A helical minibinder against the prophage protein gp16

An arginine stands out among the leucines and other uncharged residues of a largely helical site on the Mu-like prophage protein gp16 from Desulfovibrionaceae. A 66-residue minibinder is modelled against this site. All structures and binding effects described here are computed, and none is measured.

Target sequence: MRPESRKSLLAKIHIAKKDLGLDDASYRAVLERLTEHESAGDCTVPQLVRVVAYLRTLGWQEPAKKPSRRKPAVPGAAGYIDKMEALLAEAKRPWSYAGGIAKRMFGVEKLEWLTPEQARGVLAALSRDAARHGRPA

Starting binder sequence: SKRDDRRFRRLYRAARSALRNNEPASRIANLIRQMLRLSKGDKRKAEQAFNLGMRLLRKIEAAAAQ

Predicted complex (target, then binder):
Amino acid sequence: MRPESRKSLLAKIHIAKKDLGLDDASYRAVLERLTEHESAGDCTVPQLVRVVAYLRTLGWQEPAKKPSRRKPAVPGAAGYIDKMEALLAEAKRPWSYAGGIAKRMFGVEKLEWLTPEQARGVLAALSRDAARHGRPA
Amino acid sequence: SKRDDRRFRRLYRAARSALRNNEPASRIANLIRQMLRLSKGDKRKAEQAFNLGMRLLRKIEAAAAQ
């Protein structure tokens, strides 16, 4: 297994800070407590690994590197996901379109993280959009 | 603000209780994230949230070692 590069770790930390909603002061406090440095640029690779591990503990999940062109797997919501797939196909829209709705409606960053109830909400939004534009709902 | 202080204290108590009662890691992580967002550069608040995050991390590591 290849060790993760310094550049990759720094990019992950930048993304995680944004995704977790940490302001600069909170981020610096966390960084200082983990590494004794105020800047990630001063940290060694092992220290950066520790920072990423801590941020994952707080619930940060790395975004998929490739936007999925396959339908997401959502436990307990396969029926809703299937209906979303049909509506997106008719509208000629990618899964990222539904992802944007999920983020706006529920603050959920990935469709795979939706609860079944949230998935129903996103489906309802897609259905309303289809009906509004004369497409099959 | 005083509302933010009250919310932070409620979250702190909730996160400590969740850790004590072995509630799911995802719930504890969510509470800690909210604490960090409310800390707003207050070093004491950020440190309290950090320490709870370290407790959660240690629990996860201990469970993985078994």

The binder's second helix lies against target Leu20, Leu22 and Leu58, and its third helix against target Val30, Arg33, Leu34, Tyr54 and Thr57. Both chains have an arginine at position 33. Every mutation is made in the binder, and each mutant is compared with the parent, the best design up to that point.

A49V, in the third helix, scores below the parent. Binder Ala49 only grazes target Tyr54, and with valine the complex cannot be modelled reliably. A branched side chain may be too bulky here, or less comfortable in the helix.

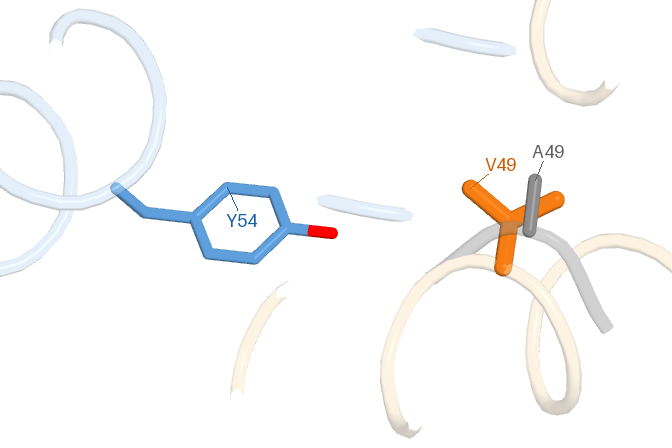
A49V beside target Tyr54, with the old side chain in gray, the new one in orange and target residues in blue, as in the other close-ups. Here and below, any dashes link polar atoms that lie close in one sampled model; a bond that most other predictions lack is treated as absent in the text.

R33D, in the second helix, is strongly disfavored by the calculation. Binder Arg33 rests on target Leu20 and Leu58 and forms a hydrogen bond with the Leu58 backbone. The mutant has no dependable binding pose. Aspartate is short and cannot donate a hydrogen bond, so it probably replaces neither function.

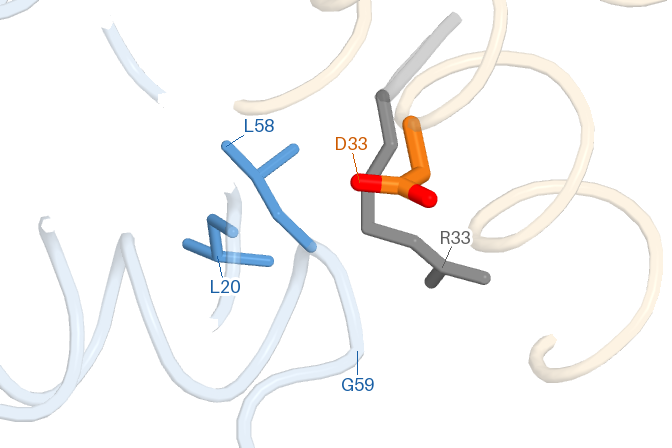
R33D with target Leu20, Leu58 and Gly59.

R33N scores far below the parent, again without a reliable complex. Asparagine is neutral and can donate hydrogen bonds, so negative charge is unlikely to be the whole problem at this position. It probably lacks the length to cover the leucines and reach the target backbone.

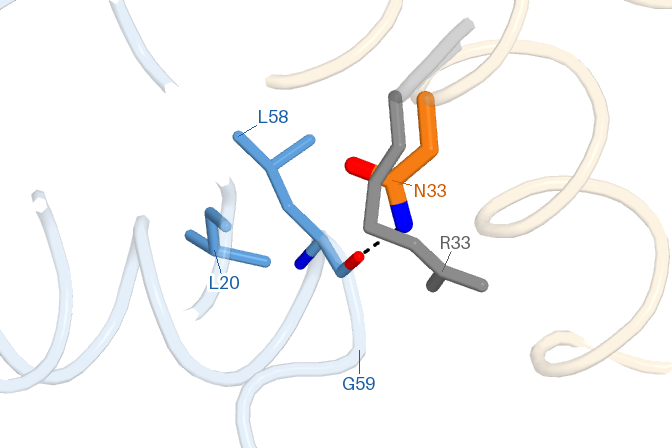
R33N with target Leu20, Leu58 and Gly59.

The calculation heavily disfavors F50E, in the third helix. Binder Phe50 packs against target Val30, Arg33, Leu34 and Tyr54, while its backbone forms a hydrogen bond with Tyr54. The glutamate mutant cannot be placed with confidence. Despite the nearby arginine, burying a carboxylate on this mostly nonpolar patch is likely to be costly.

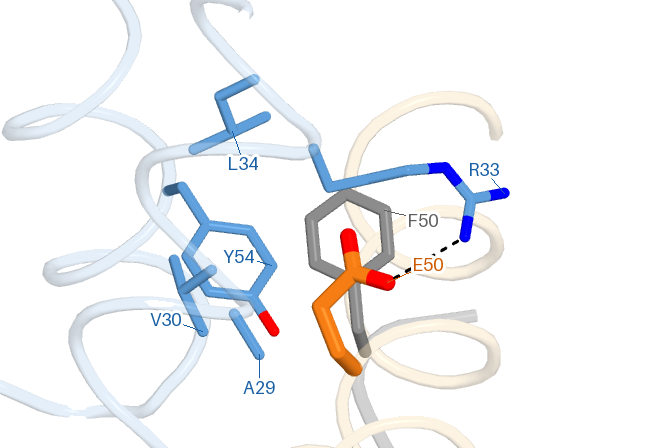
F50E with target Val30, Arg33, Leu34 and Tyr54.

R33S scores below the parent, though less severely than the aspartate and asparagine mutants. Its pose is also uncertain. Serine presumably cannot match the arginine's reach to target Leu20 and Leu58, and the contacts do not explain its smaller penalty.

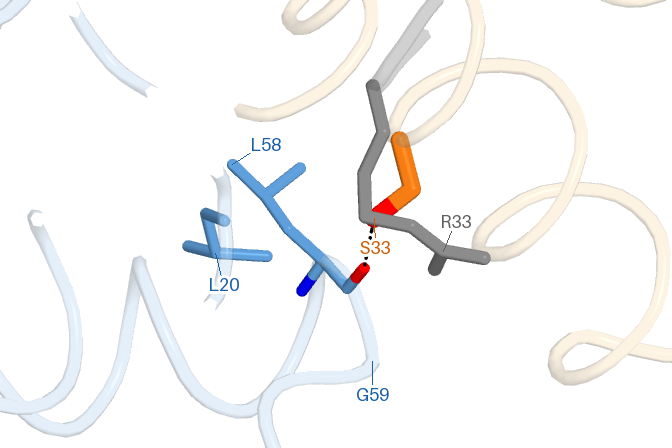
R33S with target Leu20, Leu58 and Gly59.

G53A, in the third helix, is sharply disfavored. Binder Gly53 makes only glancing contact with target Tyr54, Thr57 and Leu58, yet adding a methyl group leaves no trustworthy pose. Alanine usually stabilizes a helix better than glycine, so the likelier problem is space: the absence of a side chain may let this helix approach the target closely.

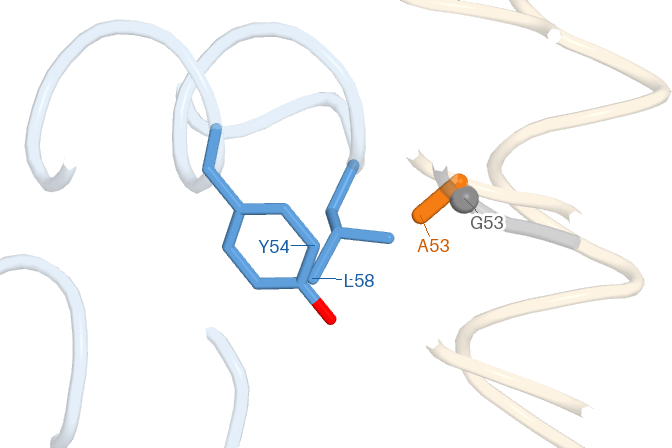
G53A with target Tyr54 and Leu58.

M54R, at the next position, scores below the parent. Binder Met54 lies against target Tyr54, and arginine keeps that contact. The contacts alone therefore do not account for the loss, although a charged group may be unwelcome near target Leu34 and Arg33.

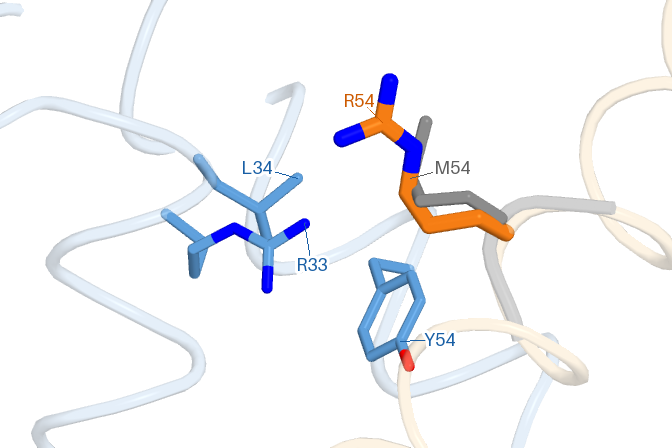
M54R with target Arg33, Leu34 and Tyr54.

L57A, further along the third helix, is favored by the calculation and becomes the new parent. Binder Leu57 packs against target Tyr54 and Thr57, whereas alanine keeps only the threonine contact. Losing a contact does not itself explain a gain, but the smaller side chain may let the helix settle more easily.

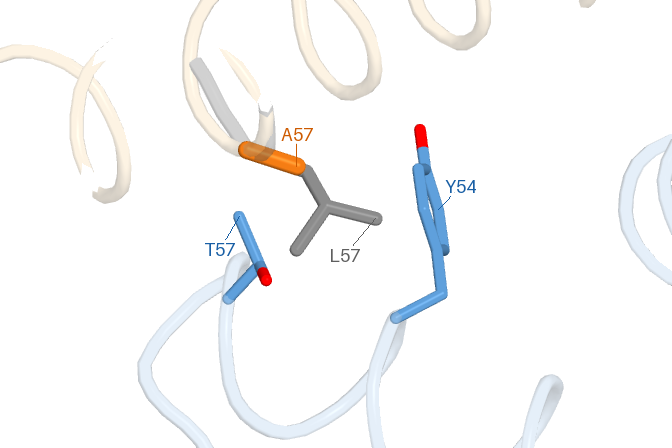
L57A with target Tyr54 and Thr57.

R33E scores far below this parent and gives no reliable pose. Glutamate is longer than the earlier replacements but cannot donate the arginine's hydrogen bond to the backbone of target Leu58. The position appears to need both reach and a donor.

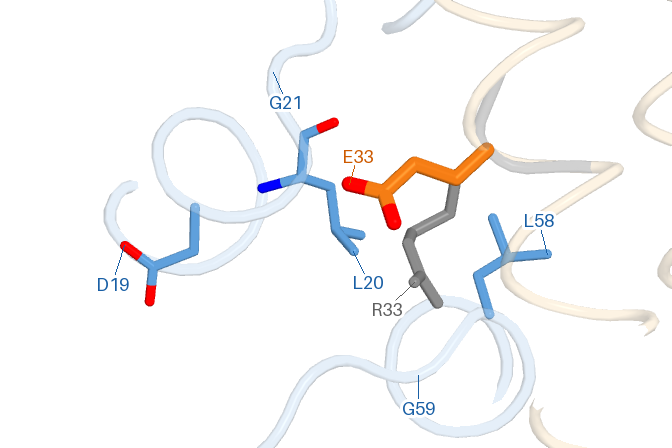
R33E laid onto the parent's pose, with target Asp19, Leu20, Gly21, Leu58 and Gly59.

M54F is strongly disfavored. The methionine's contact with target Tyr54 gives way to a complex too uncertain to interpret. Since arginine also fares worse here, the position seems to prefer a side chain that is both nonpolar and flexible, and a rigid ring may not fit.

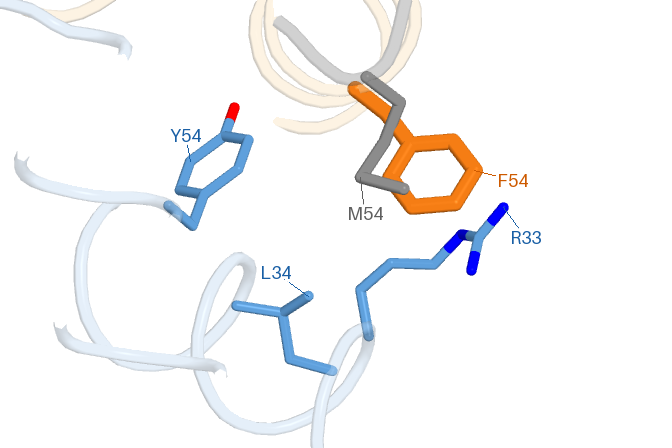
M54F with target Arg33, Leu34 and Tyr54.

With F50L, the design scores below the parent. Leucine still packs against target Arg33, Leu34 and Tyr54, but the binder's backbone hydrogen bond to Tyr54 disappears. A smaller nonpolar group evidently suits the patch better than glutamate does, while probably filling it less well than the phenyl ring.

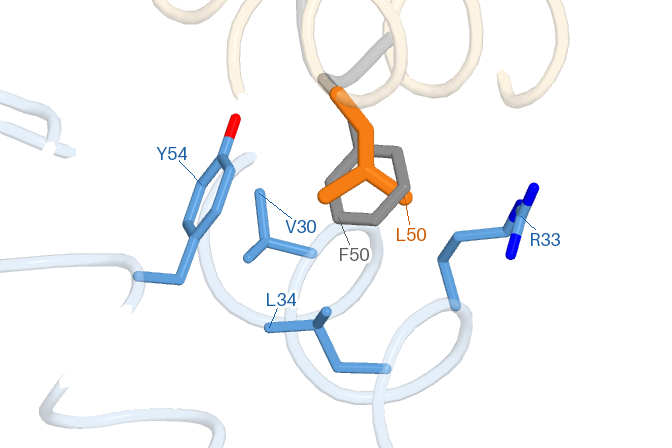
F50L with target Val30, Arg33, Leu34 and Tyr54.

A57G scores about level with the parent, so alanine stays. Glycine only brushes target Thr57, and binder Leu56 also loses its packing against that threonine. These contacts seem to contribute little, and smallness may be what matters at binder position 57.

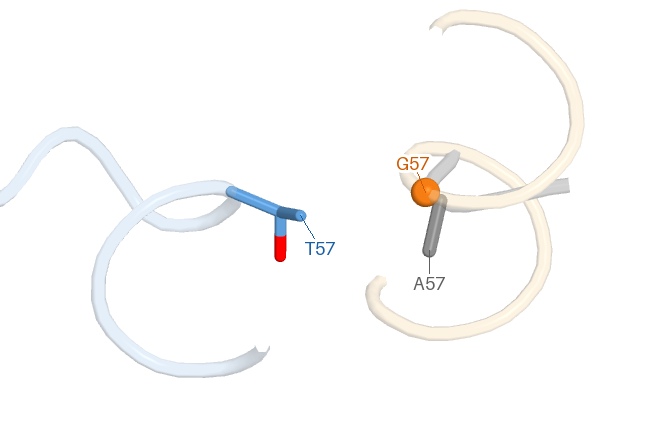
A57G with target Thr57.

E47D, in the third helix, scores above the parent and is carried forward. Glutamate and aspartate both pack against target Arg33 and form a salt bridge with it, so the contacts do not explain the gain. The shorter side chain may hold its charge in place with less loss of freedom.

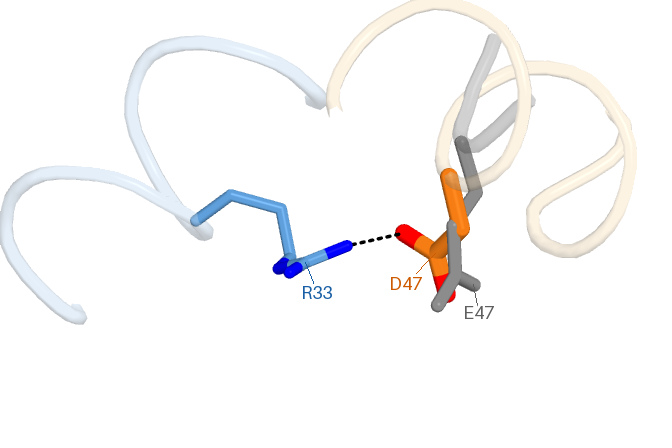
E47D with target Arg33.

The calculation favors A46E, which joins L57A and E47D in the parent. Binder Ala46 only skims target Ala29, whereas glutamate packs against it and adds a salt bridge to target Arg33. The pose shifts as well. The backbone of binder Lys43 gains a hydrogen bond to that arginine, binder Asn51 loses one, and binder Leu36 leaves target Leu22. The new charge pair is a plausible source of the gain, though the rearrangement may contribute.

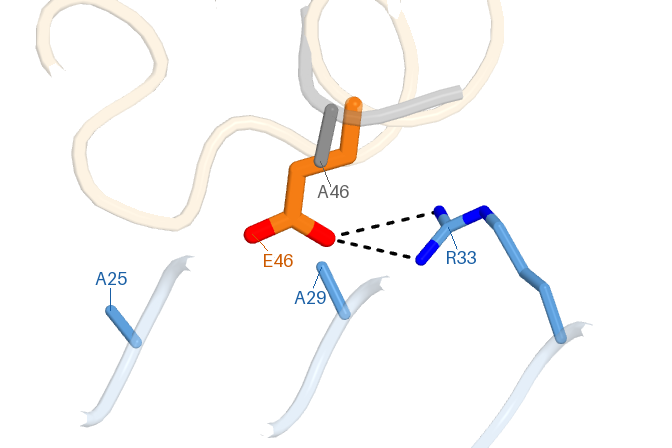
A46E with target Ala25, Ala29 and Arg33.

F50W scores far below the new parent. Tryptophan still contacts target Arg33, Leu34 and Tyr54, but the backbone hydrogen bond to Tyr54 is lost. Target Arg33 also loses its salt bridge with binder Glu46 and its hydrogen bond with the Lys43 backbone. The larger ring probably disturbs this network, which suggests an upper limit on size at a position where leucine seems too small.

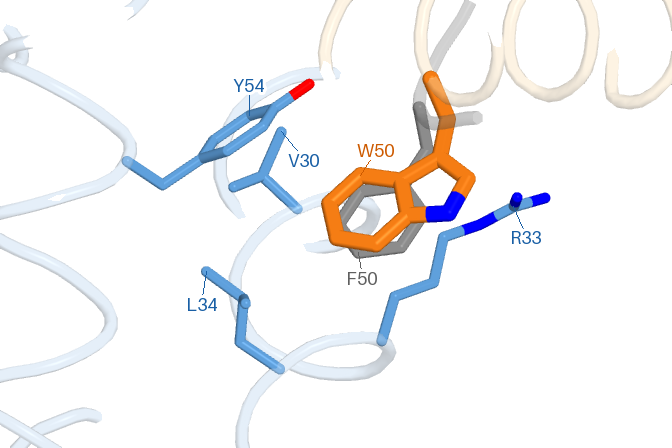
F50W with target Val30, Arg33, Leu34 and Tyr54.

E46R is heavily disfavored by the calculation. The new arginine keeps the packing against target Ala29 but cannot form the salt bridge to target Arg33. The hydrogen bond from the binder's Lys43 backbone also goes, while that of Asn51 returns. With like charges now close together, the result supports charge pairing, more than packing, as the advantage of glutamate.

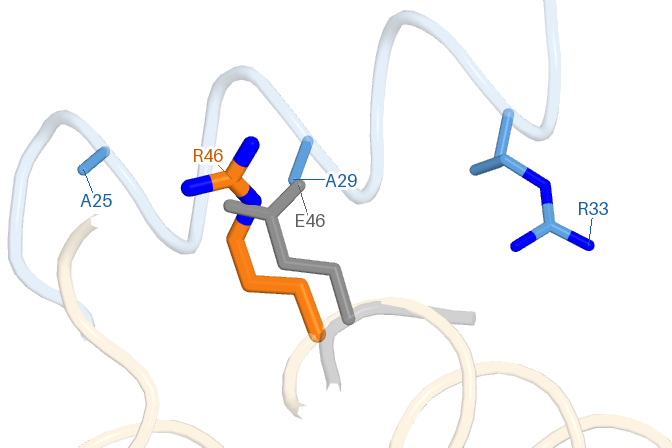
E46R with target Ala25, Ala29 and Arg33.

R33D, made in the current parent, again scores far below it. Binder Arg33 here rests on target Leu20 and still bonds to the Leu58 backbone, and its replacement leaves no dependable pose. The gains in the third helix apparently cannot make up for losing this anchor in the second.

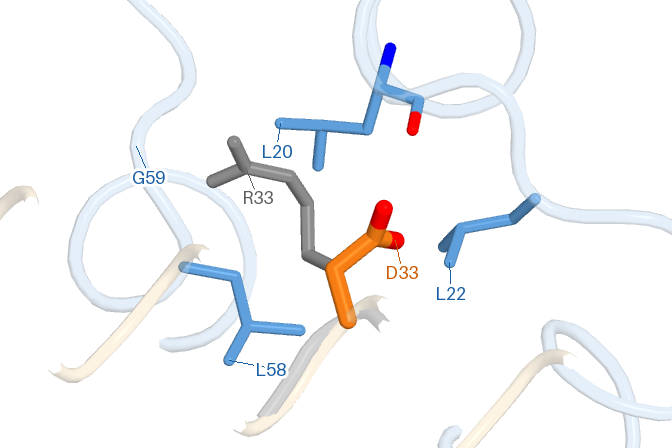
R33D laid onto the parent's pose, with target Leu20, Leu22, Leu58 and Gly59.

The best design carries A46E, D47 from the E47D mutation, and L57A. It scores far above the starting binder, and its interface is predicted with confidence.

Final binder sequence: SKRDDRRFRRLYRAARSALRNNEPASRIANLIRQMLRLSKGDKRKEDQAFNLGMRLARKIEAAAAQ

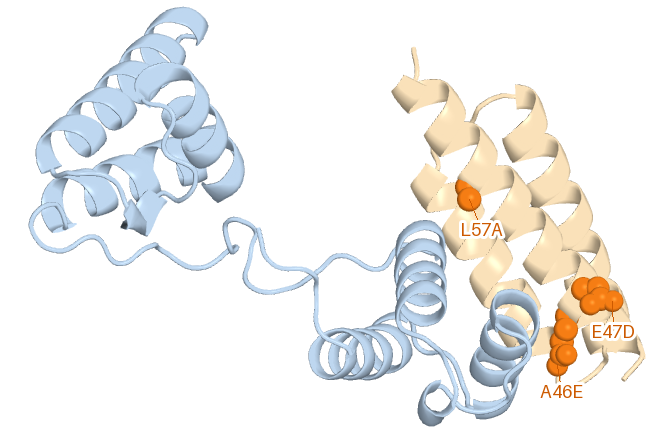
The final complex, with the target in pale blue, the binder in pale orange and the side chains that differ from the start as orange spheres.

The predictions favor a binder that meets target Arg33 with acidic side chains, glutamate at binder position 46 and aspartate at 47, and they disfavor a positive charge at 46. Beside these, the patch formed by target Arg33, Leu34 and Tyr54 prefers phenylalanine at binder position 50 to a smaller, larger or acidic residue. Across the site, binder position 33 needs the length and hydrogen-bond donors of arginine to engage target Leu20 and the Leu58 backbone, and short or acidic replacements are best avoided. Binder Ala29 and Ile32 also cover target Leu58, although their importance is untested.

Around target Tyr54 and Thr57, the predictions favor little bulk: alanine at binder position 49, glycine at 53, and alanine or glycine at 57. At binder position 54 they prefer flexible, nonpolar methionine to either arginine or phenylalanine.